Mutations in a minibinder against a DUF3127 protein

A tryptophan on a β-strand, with arginines and a phenylalanine nearby, was the most distinctive residue of the site on this target, a DUF3127 domain-containing protein from Flavobacteriales. The binder was a three-helix protein of 67 residues. All structures and binding effects described here were predicted by a model, and none is an experimental finding.

Target sequence: MSNLSTEGKLKRIHEEQIINERFKKREFVIETEEQYSQTLIFQLVQDKTNIIDNFKIGDKIEVYFNLRGREWQRDTDSEIRVFNTLDAWRIEKLTENDSITSEVNDQNIDATPTSENILKDEDEDDLPF

Starting binder: PSLLDEADEVLEALRELALEDPEEARDNGYSAFNYFIEQAERRGDEALREEIEERFGEFFEYAEALQ

In silico complex, binder last:
Amino acid sequence: MSNLSTEGKLKRIHEEQIINERFKKREFVIETEEQYSQTLIFQLVQDKTNIIDNFKIGDKIEVYFNLRGREWQRDTDSEIRVFNTLDAWRIEKLTENDSITSEVNDQNIDATPTSENILKDEDEDDLPF
Amino acid sequence: PSLLDEADEVLEALRELALEDPEEARDNGYSAFNYFIEQAERRGDEALREEIEERFGEFFEYAEALQ
Repeated sequence: MSNLSTEGKLKRIHEEQIINERFKKREFVIETEEQYSQTLIFQLVQDKTNIIDNFKIGDKIEVYFNLRGREWQRDTDSEIRVFNTLDAWRIEKLTENDSITSEVNDQNIDATPTSENILKDEDEDDLPF
Repeated sequence: PSLLDEADEVLEALRELALEDPEEARDNGYSAFNYFIEQAERRGDEALREEIEERFGEFFEYAEALQ
């Protein structure tokens, strides 16, 4: 599993799709902030669908994801279909210029918190799935 | 329920969805397929993985025929 991530502005959050009690997913869209911006759709499956509830349209975020994909064809003489998904497993809000500051010389937001509060919720190796 | 039983339950729901919106059913089918295959791979169960491939393959044919 790689530590793929990308940054962008949260552009859309789709409605949760619940197929039945065994499978659900939720998609969201970001737009990267580059000269030639890209519009990327990610999915959160199963228990990860809750992650997006902590974010709002317009937030600048970093999305950690796995690239997933499979082939399928009806039989060996048929067209092979490939489908790819960006399966998000962690999202962080970015504090761009407004880490602000007043703290002054260096960027010390990290220095403030006590170490322990941060660990328990997220460091579980969220298997991407 | 076994993993295969769970996949069959999802496939039943997907077939019902396909009667209303076959494109949406296929999209969710791809997501579910990937999920269940990954579960079988984590278990190291190649026979289970092949069964899941067969069942989802039948669904994709079914949904395609509804167009």

Binder helix 1 lay against target I19, N20, R22 and F23, helix 2 ran from target F23 across to R70 and F83, and helix 3 met target W72, R74 and R81. Every mutation was in the binder. Each design was built on and compared with the reference, the best design up to that point, which was initially the starting binder.

1. E9N replaced a helix 1 glutamate that formed a salt bridge with target R22 and a backbone hydrogen bond to N20, close to the like-charged E21. In terms of predicted binding, it was a step backward and was dropped. The complex could not be modeled reliably, so blaming the lost charge remained a conjecture.

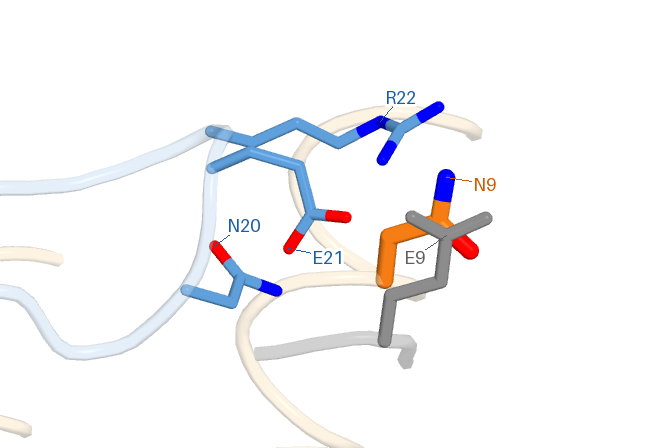
E9N beside target N20, E21 and R22, with the old side chain gray, the new one orange and target residues blue. Throughout, dashed lines are the polar contacts of just the one model drawn; some don't hold up in repeat predictions, and the text doesn't count them.

2. R26E/F33W changed two helix 2 residues: R26 had no lasting target contact, and F33 rested against target F83. With this pair, computed binding came out much stronger, and the design became the reference. E26 formed a salt bridge with target R81, while W33 lay against target R70 and W72. Charge complementarity and a broader ring were both plausible contributors.

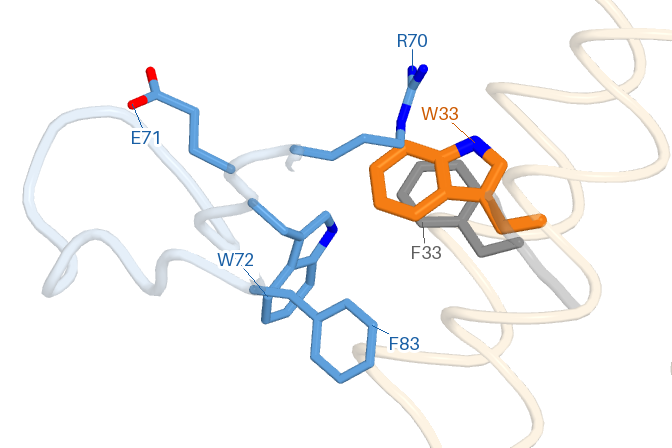
F33W with target R70, E71, W72 and F83.

3. E6S/V10A shortened two helix 1 side chains. E6 had paired with target R22, and V10 had touched R22 and F23. Predicted affinity fell sharply, and the pair was discarded. S6 still met the arginine but without a salt bridge, and A10 only grazed target I19, N20 and F23. Either loss could have loosened the helix.

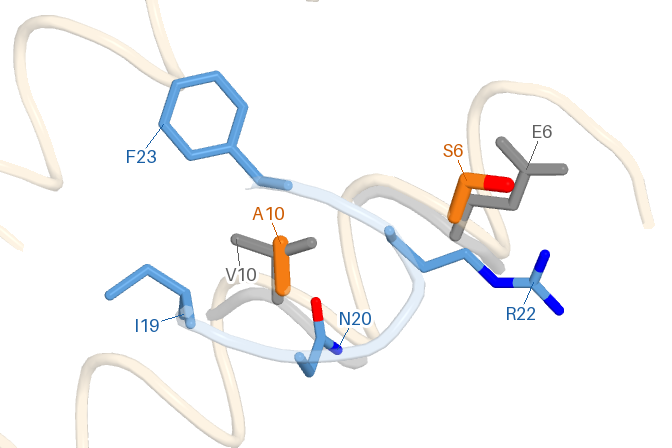
V10A and E6S with target I19, N20, R22 and F23.

4. Y35R/F60L removed two aromatic rings, Y35 from against target F23 and Q46, and F60, on helix 3, from against target W72. What this produced in the model was much weaker binding, so the reference stood. Both replacements kept the same partners. A poorer fit or an added positive charge near a basic surface may have been responsible.

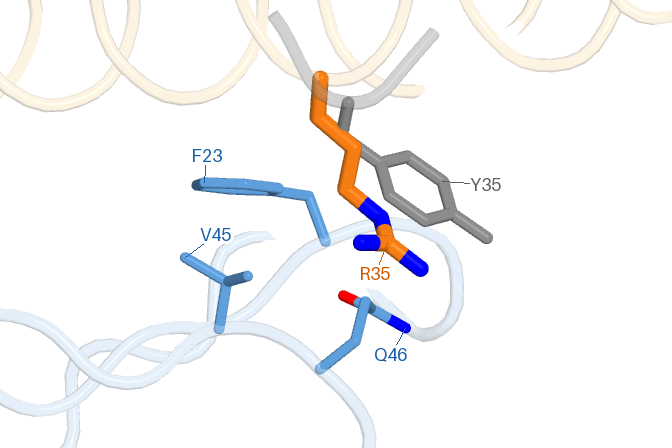
Y35R with target F23, V45 and Q46.

5. N28W/A32M enlarged two helix 2 residues that touched target I19 and F23, respectively. When modeled, the pair appeared to impair binding severely and was set aside. Neither new side chain held a target contact, the binder shifted, and E9 lost its backbone hydrogen bond to target N20. There was probably too little room for one or both.

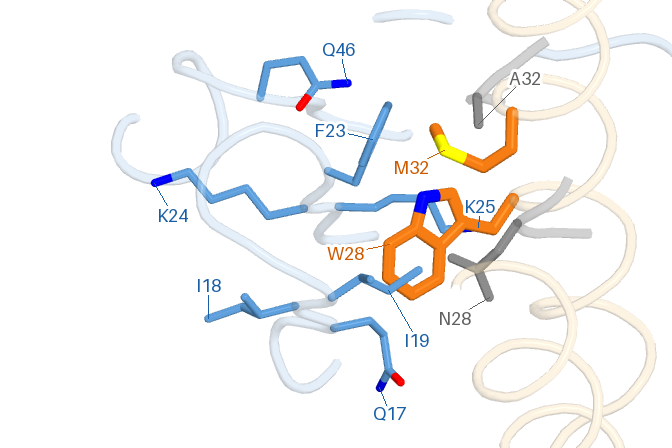
N28W and A32M with target Q17, I18, I19, F23, K24, K25 and Q46.

6. E9W/N34L replaced the glutamate paired with target R22 and a helix 2 asparagine that only brushed target R68 and R70. For predicted binding, this was a long step backward and was not kept. L34 spread over target R68, G69, R70 and T85, while W9 touched R22 without a salt bridge. As in design 1, losing the acid may have mattered, though the leucine could also have been at fault.

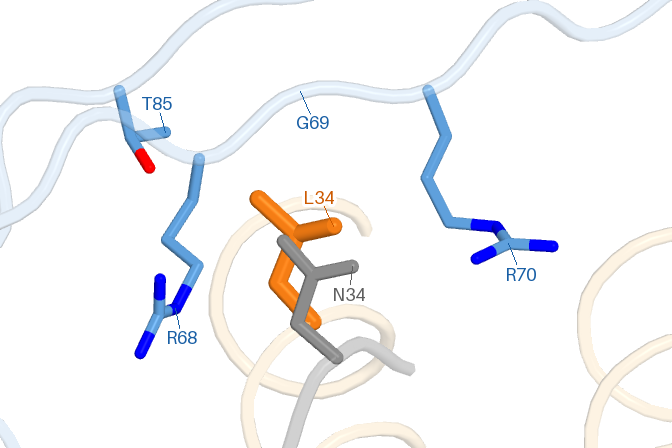
N34L with target R68, G69, R70 and T85.

7. E64D shortened a helix 3 glutamate that lay against target W72 and paired with R74. With this mutation, computed binding came out weaker, and E64 stayed. The aspartate preserved the salt bridge but no longer met the tryptophan, suggesting that glutamate's extra methylene supplied useful nonpolar contact.

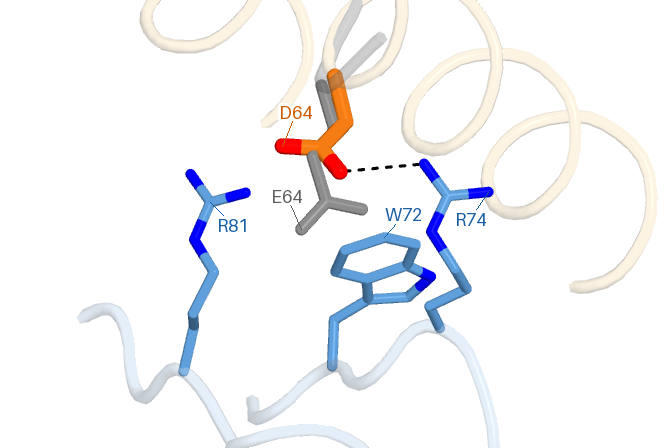
E64D with target W72, R74 and R81.

8. N28L/E53R altered the asparagine against target I19 and a helix 3 glutamate paired with target R70. Predicted affinity dropped steeply, and neither mutation was retained. L28 touched target Q17, I19 and K25, but binder A13 lost contact with I19, and R53 found no stable partner. Crowding at 28 and charge reversal at 53 were both possible causes.

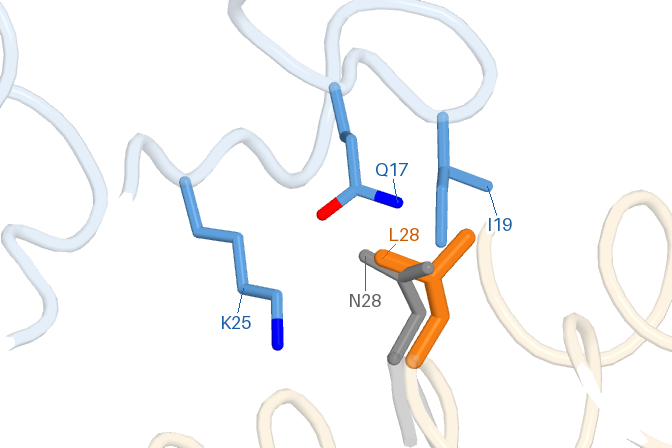
N28L with target Q17, I19 and K25.

9. D27R reversed the charge of a helix 2 aspartate that made a backbone hydrogen bond to target K25. The modeled result was weaker binding, and the reference was unchanged. R27 made only glancing contact with the lysine, and binder S31 no longer packed against it. A positive side chain probably suited this neighbor poorly.

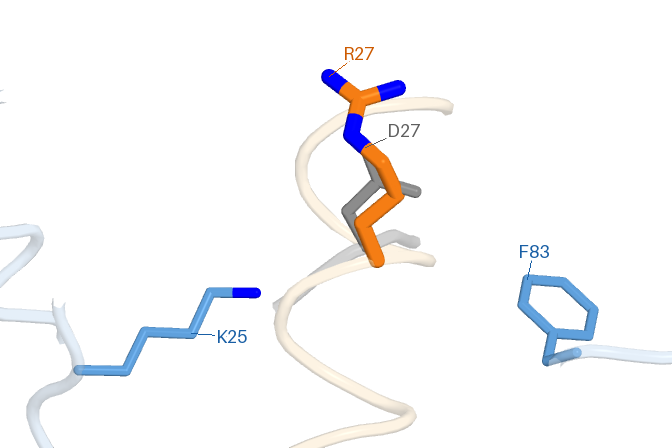
D27R with target K25 and F83.

10. N34R lengthened the asparagine lying lightly against target R68 and R70. In the model it appeared to impair binding greatly and was dropped, although no trustworthy binding geometry emerged. Repulsion from the arginines was conceivable. So was excess bulk, which would also fit the leucine of design 6.

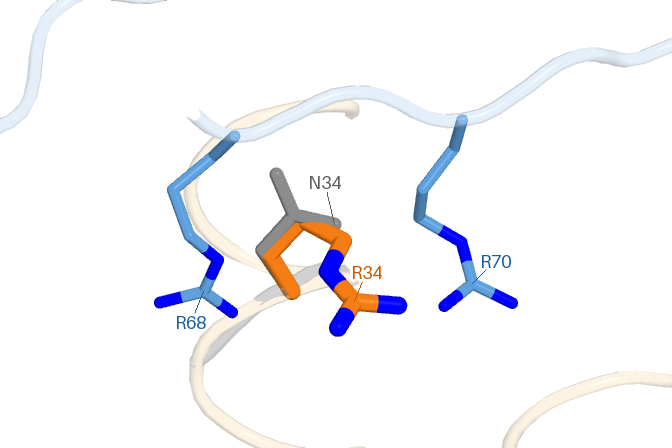
N34R, laid onto the earlier design's pose, with target R68 and R70.

11. E61D shortened a helix 3 glutamate that rested against target R74. In terms of predicted binding, it was a major setback and was discarded. D61 actually gained a salt bridge to that arginine, while binder E64 lost contact with target W72. Aspartate's lower helix propensity may have contributed, but the contacts did not explain so large an effect.

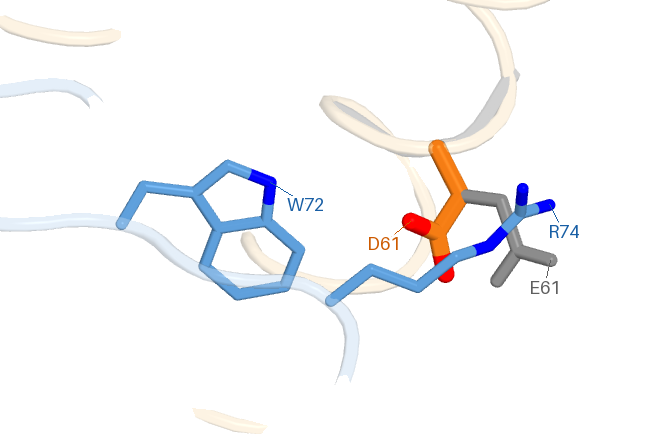
E61D with target W72 and R74.

12. N28T put a β-branched residue in place of the asparagine against target I19. With it, computed binding came out far weaker, and N28 was kept. T28 hydrogen-bonded to target Q17 and touched I19 and F23, yet binder A13 lost contact with I19, as in design 8. The three replacements tried here suggested a position particular about shape.

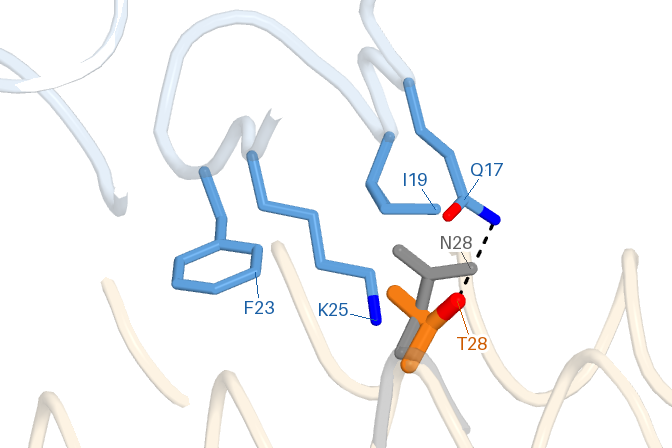
N28T with target Q17, I19, F23 and K25.

13. Y35H/F60S put smaller polar residues where rings had met target F23 and Q46, and target W72, respectively. Predicted affinity fell heavily, and the reference remained. H35 kept the tyrosine's partners and hydrogen-bonded to Q46. S60 hydrogen-bonded to target R81 but left W72, and binder E64 lost both W72 and R74. The new hydrogen bonds apparently did not repay the lost contacts.

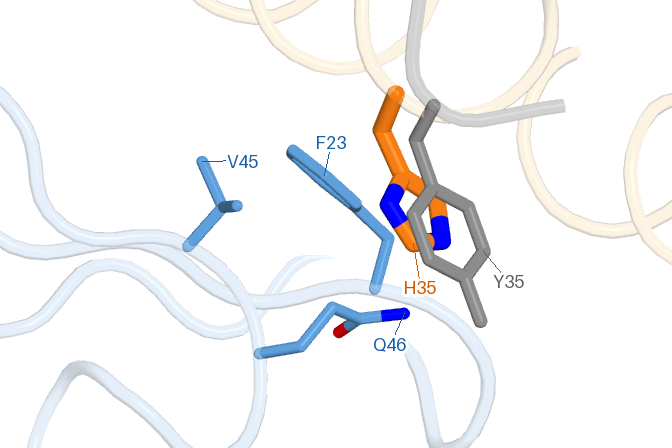
Y35H with target F23, V45 and Q46.

14. Y30E/W33E exchanged two helix 2 rings for acids. Y30 had touched target F83, and W33 target R70 and W72. What the pair produced was essentially unaltered predicted binding, and it was not adopted. E30 paired with target R81 and E33 with R70, while binder E38 lost its bridge to target R68. Electrostatic gains may have roughly offset the losses.

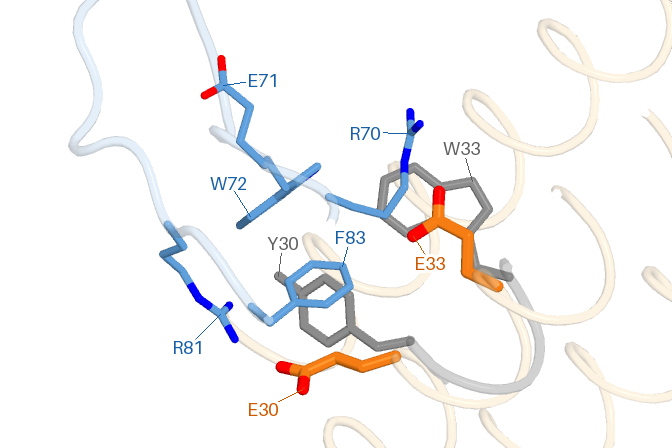
Y30E and W33E with target R70, E71, W72, R81 and F83.

15. E26R restored the starting residue in place of the glutamate paired with target R81. Modeled alone, it appeared to impair binding, so E26 stayed. R26 sat near the like-charged R81, and binder W33 lost contact with target W72. This reversal indicated that the acid accounted for at least part of the gain in design 2.

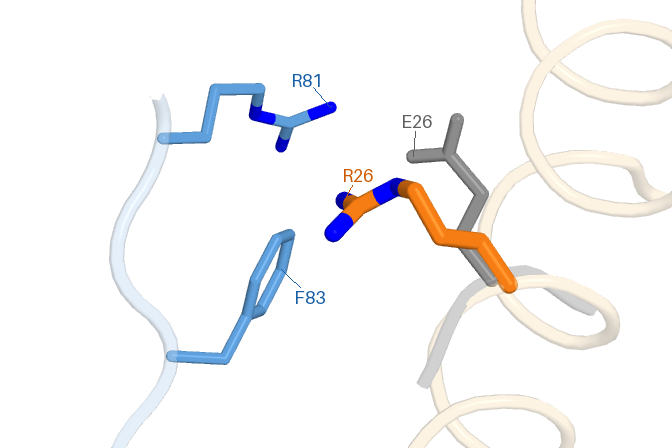
E26R with target R81 and F83.

16. A13D/F60M changed a helix 1 alanine against target I19 and N20, and the phenylalanine against target W72. For predicted binding, this was an improvement, and the design became the reference. D13 hydrogen-bonded to N20, while M60 touched both W72 and target F83. Flexible methionine may have fitted these rings better than leucine or serine had, but neither mutation was tested alone.

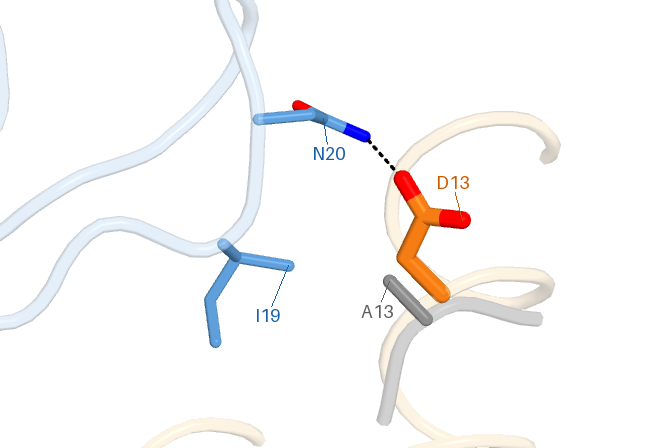
A13D with target I19 and N20.

17. E26K placed a lysine where glutamate formed the salt bridge to target R81. With it, computed binding came out weaker, and it was dropped. K26 brought positive charge close to the arginine, as R26 had, which supported the inference that this position needed an acid.

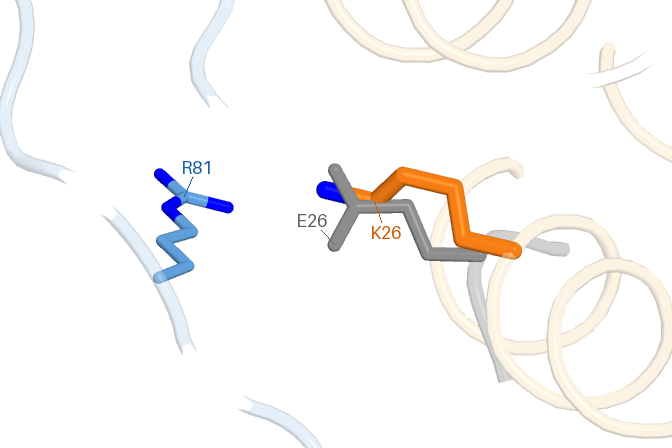
E26K with target R81.

18. Y30M replaced a tyrosine that, in this reference, touched target R70, F83 and T85 and hydrogen-bonded to the backbone of R68, R70 and F83. Predicted affinity rose, and the mutation was kept. M30 gave up those hydrogen bonds and settled against target R70, W72 and F83. It probably fitted the aromatic patch more closely than tyrosine, and design 14 had already suggested that a ring was dispensable here.

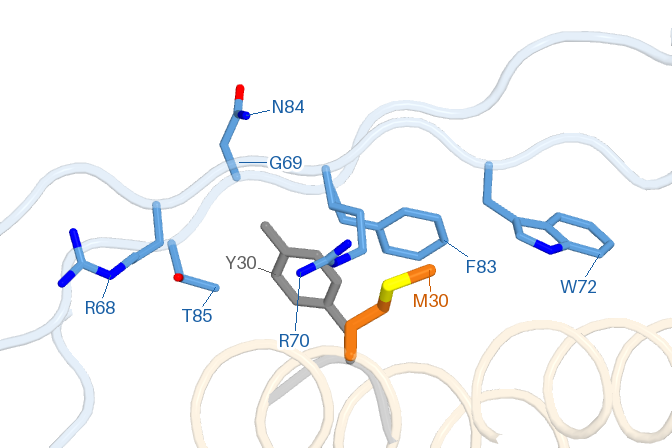
Y30M with target R68, G69, R70, W72, F83, N84 and T85.

Design 18, carrying A13D/R26E/Y30M/F33W/F60M, was the best overall. Its interface was modeled with confidence, and it was predicted to bind far better than the starting binder.

Final binder: PSLLDEADEVLEDLRELALEDPEEAEDNGMSAWNYFIEQAERRGDEALREEIEERFGEFMEYAEALQ

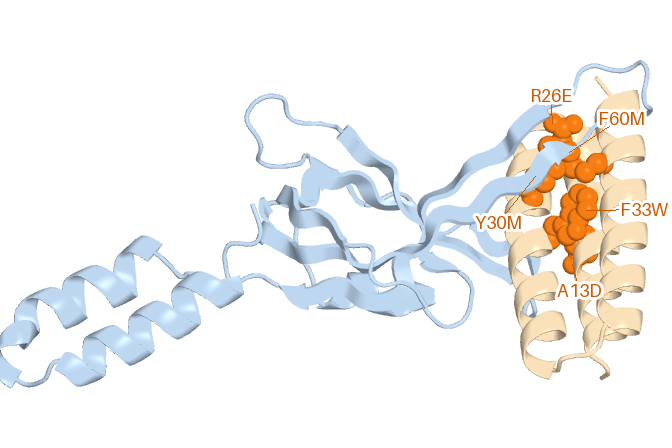
The final complex, with the target pale blue, the binder pale orange and side chains that differ from the start as orange spheres.

The predictions favored nonpolar cover for target W72, F83 and the stem of R70, supplied by binder M30, W33 and M60, although acids at 30 and 33 together were tolerated. Around this patch they favored acids facing the target's arginines, most clearly E26 opposite R81, with full-length glutamates at 61 and 64 beside R74. Binder E6 and E9 paired with target R22, E38 with R68 and E53 with R70, though their individual worth was less certain.

Near target I19, N20 and F23, the favored arrangement was a close fit of binder V10, D13, N28, A32 and Y35, with S31 hydrogen-bonding to target K25 and Q43. The changes to avoid were positive charge at binder positions 26, 27 and 34, shortened acids at 61 and 64, replacement of N28, and probably added bulk at 32 or 34. An extra hydrogen bond or salt bridge was no assurance of better predicted binding when neighboring contacts were lost.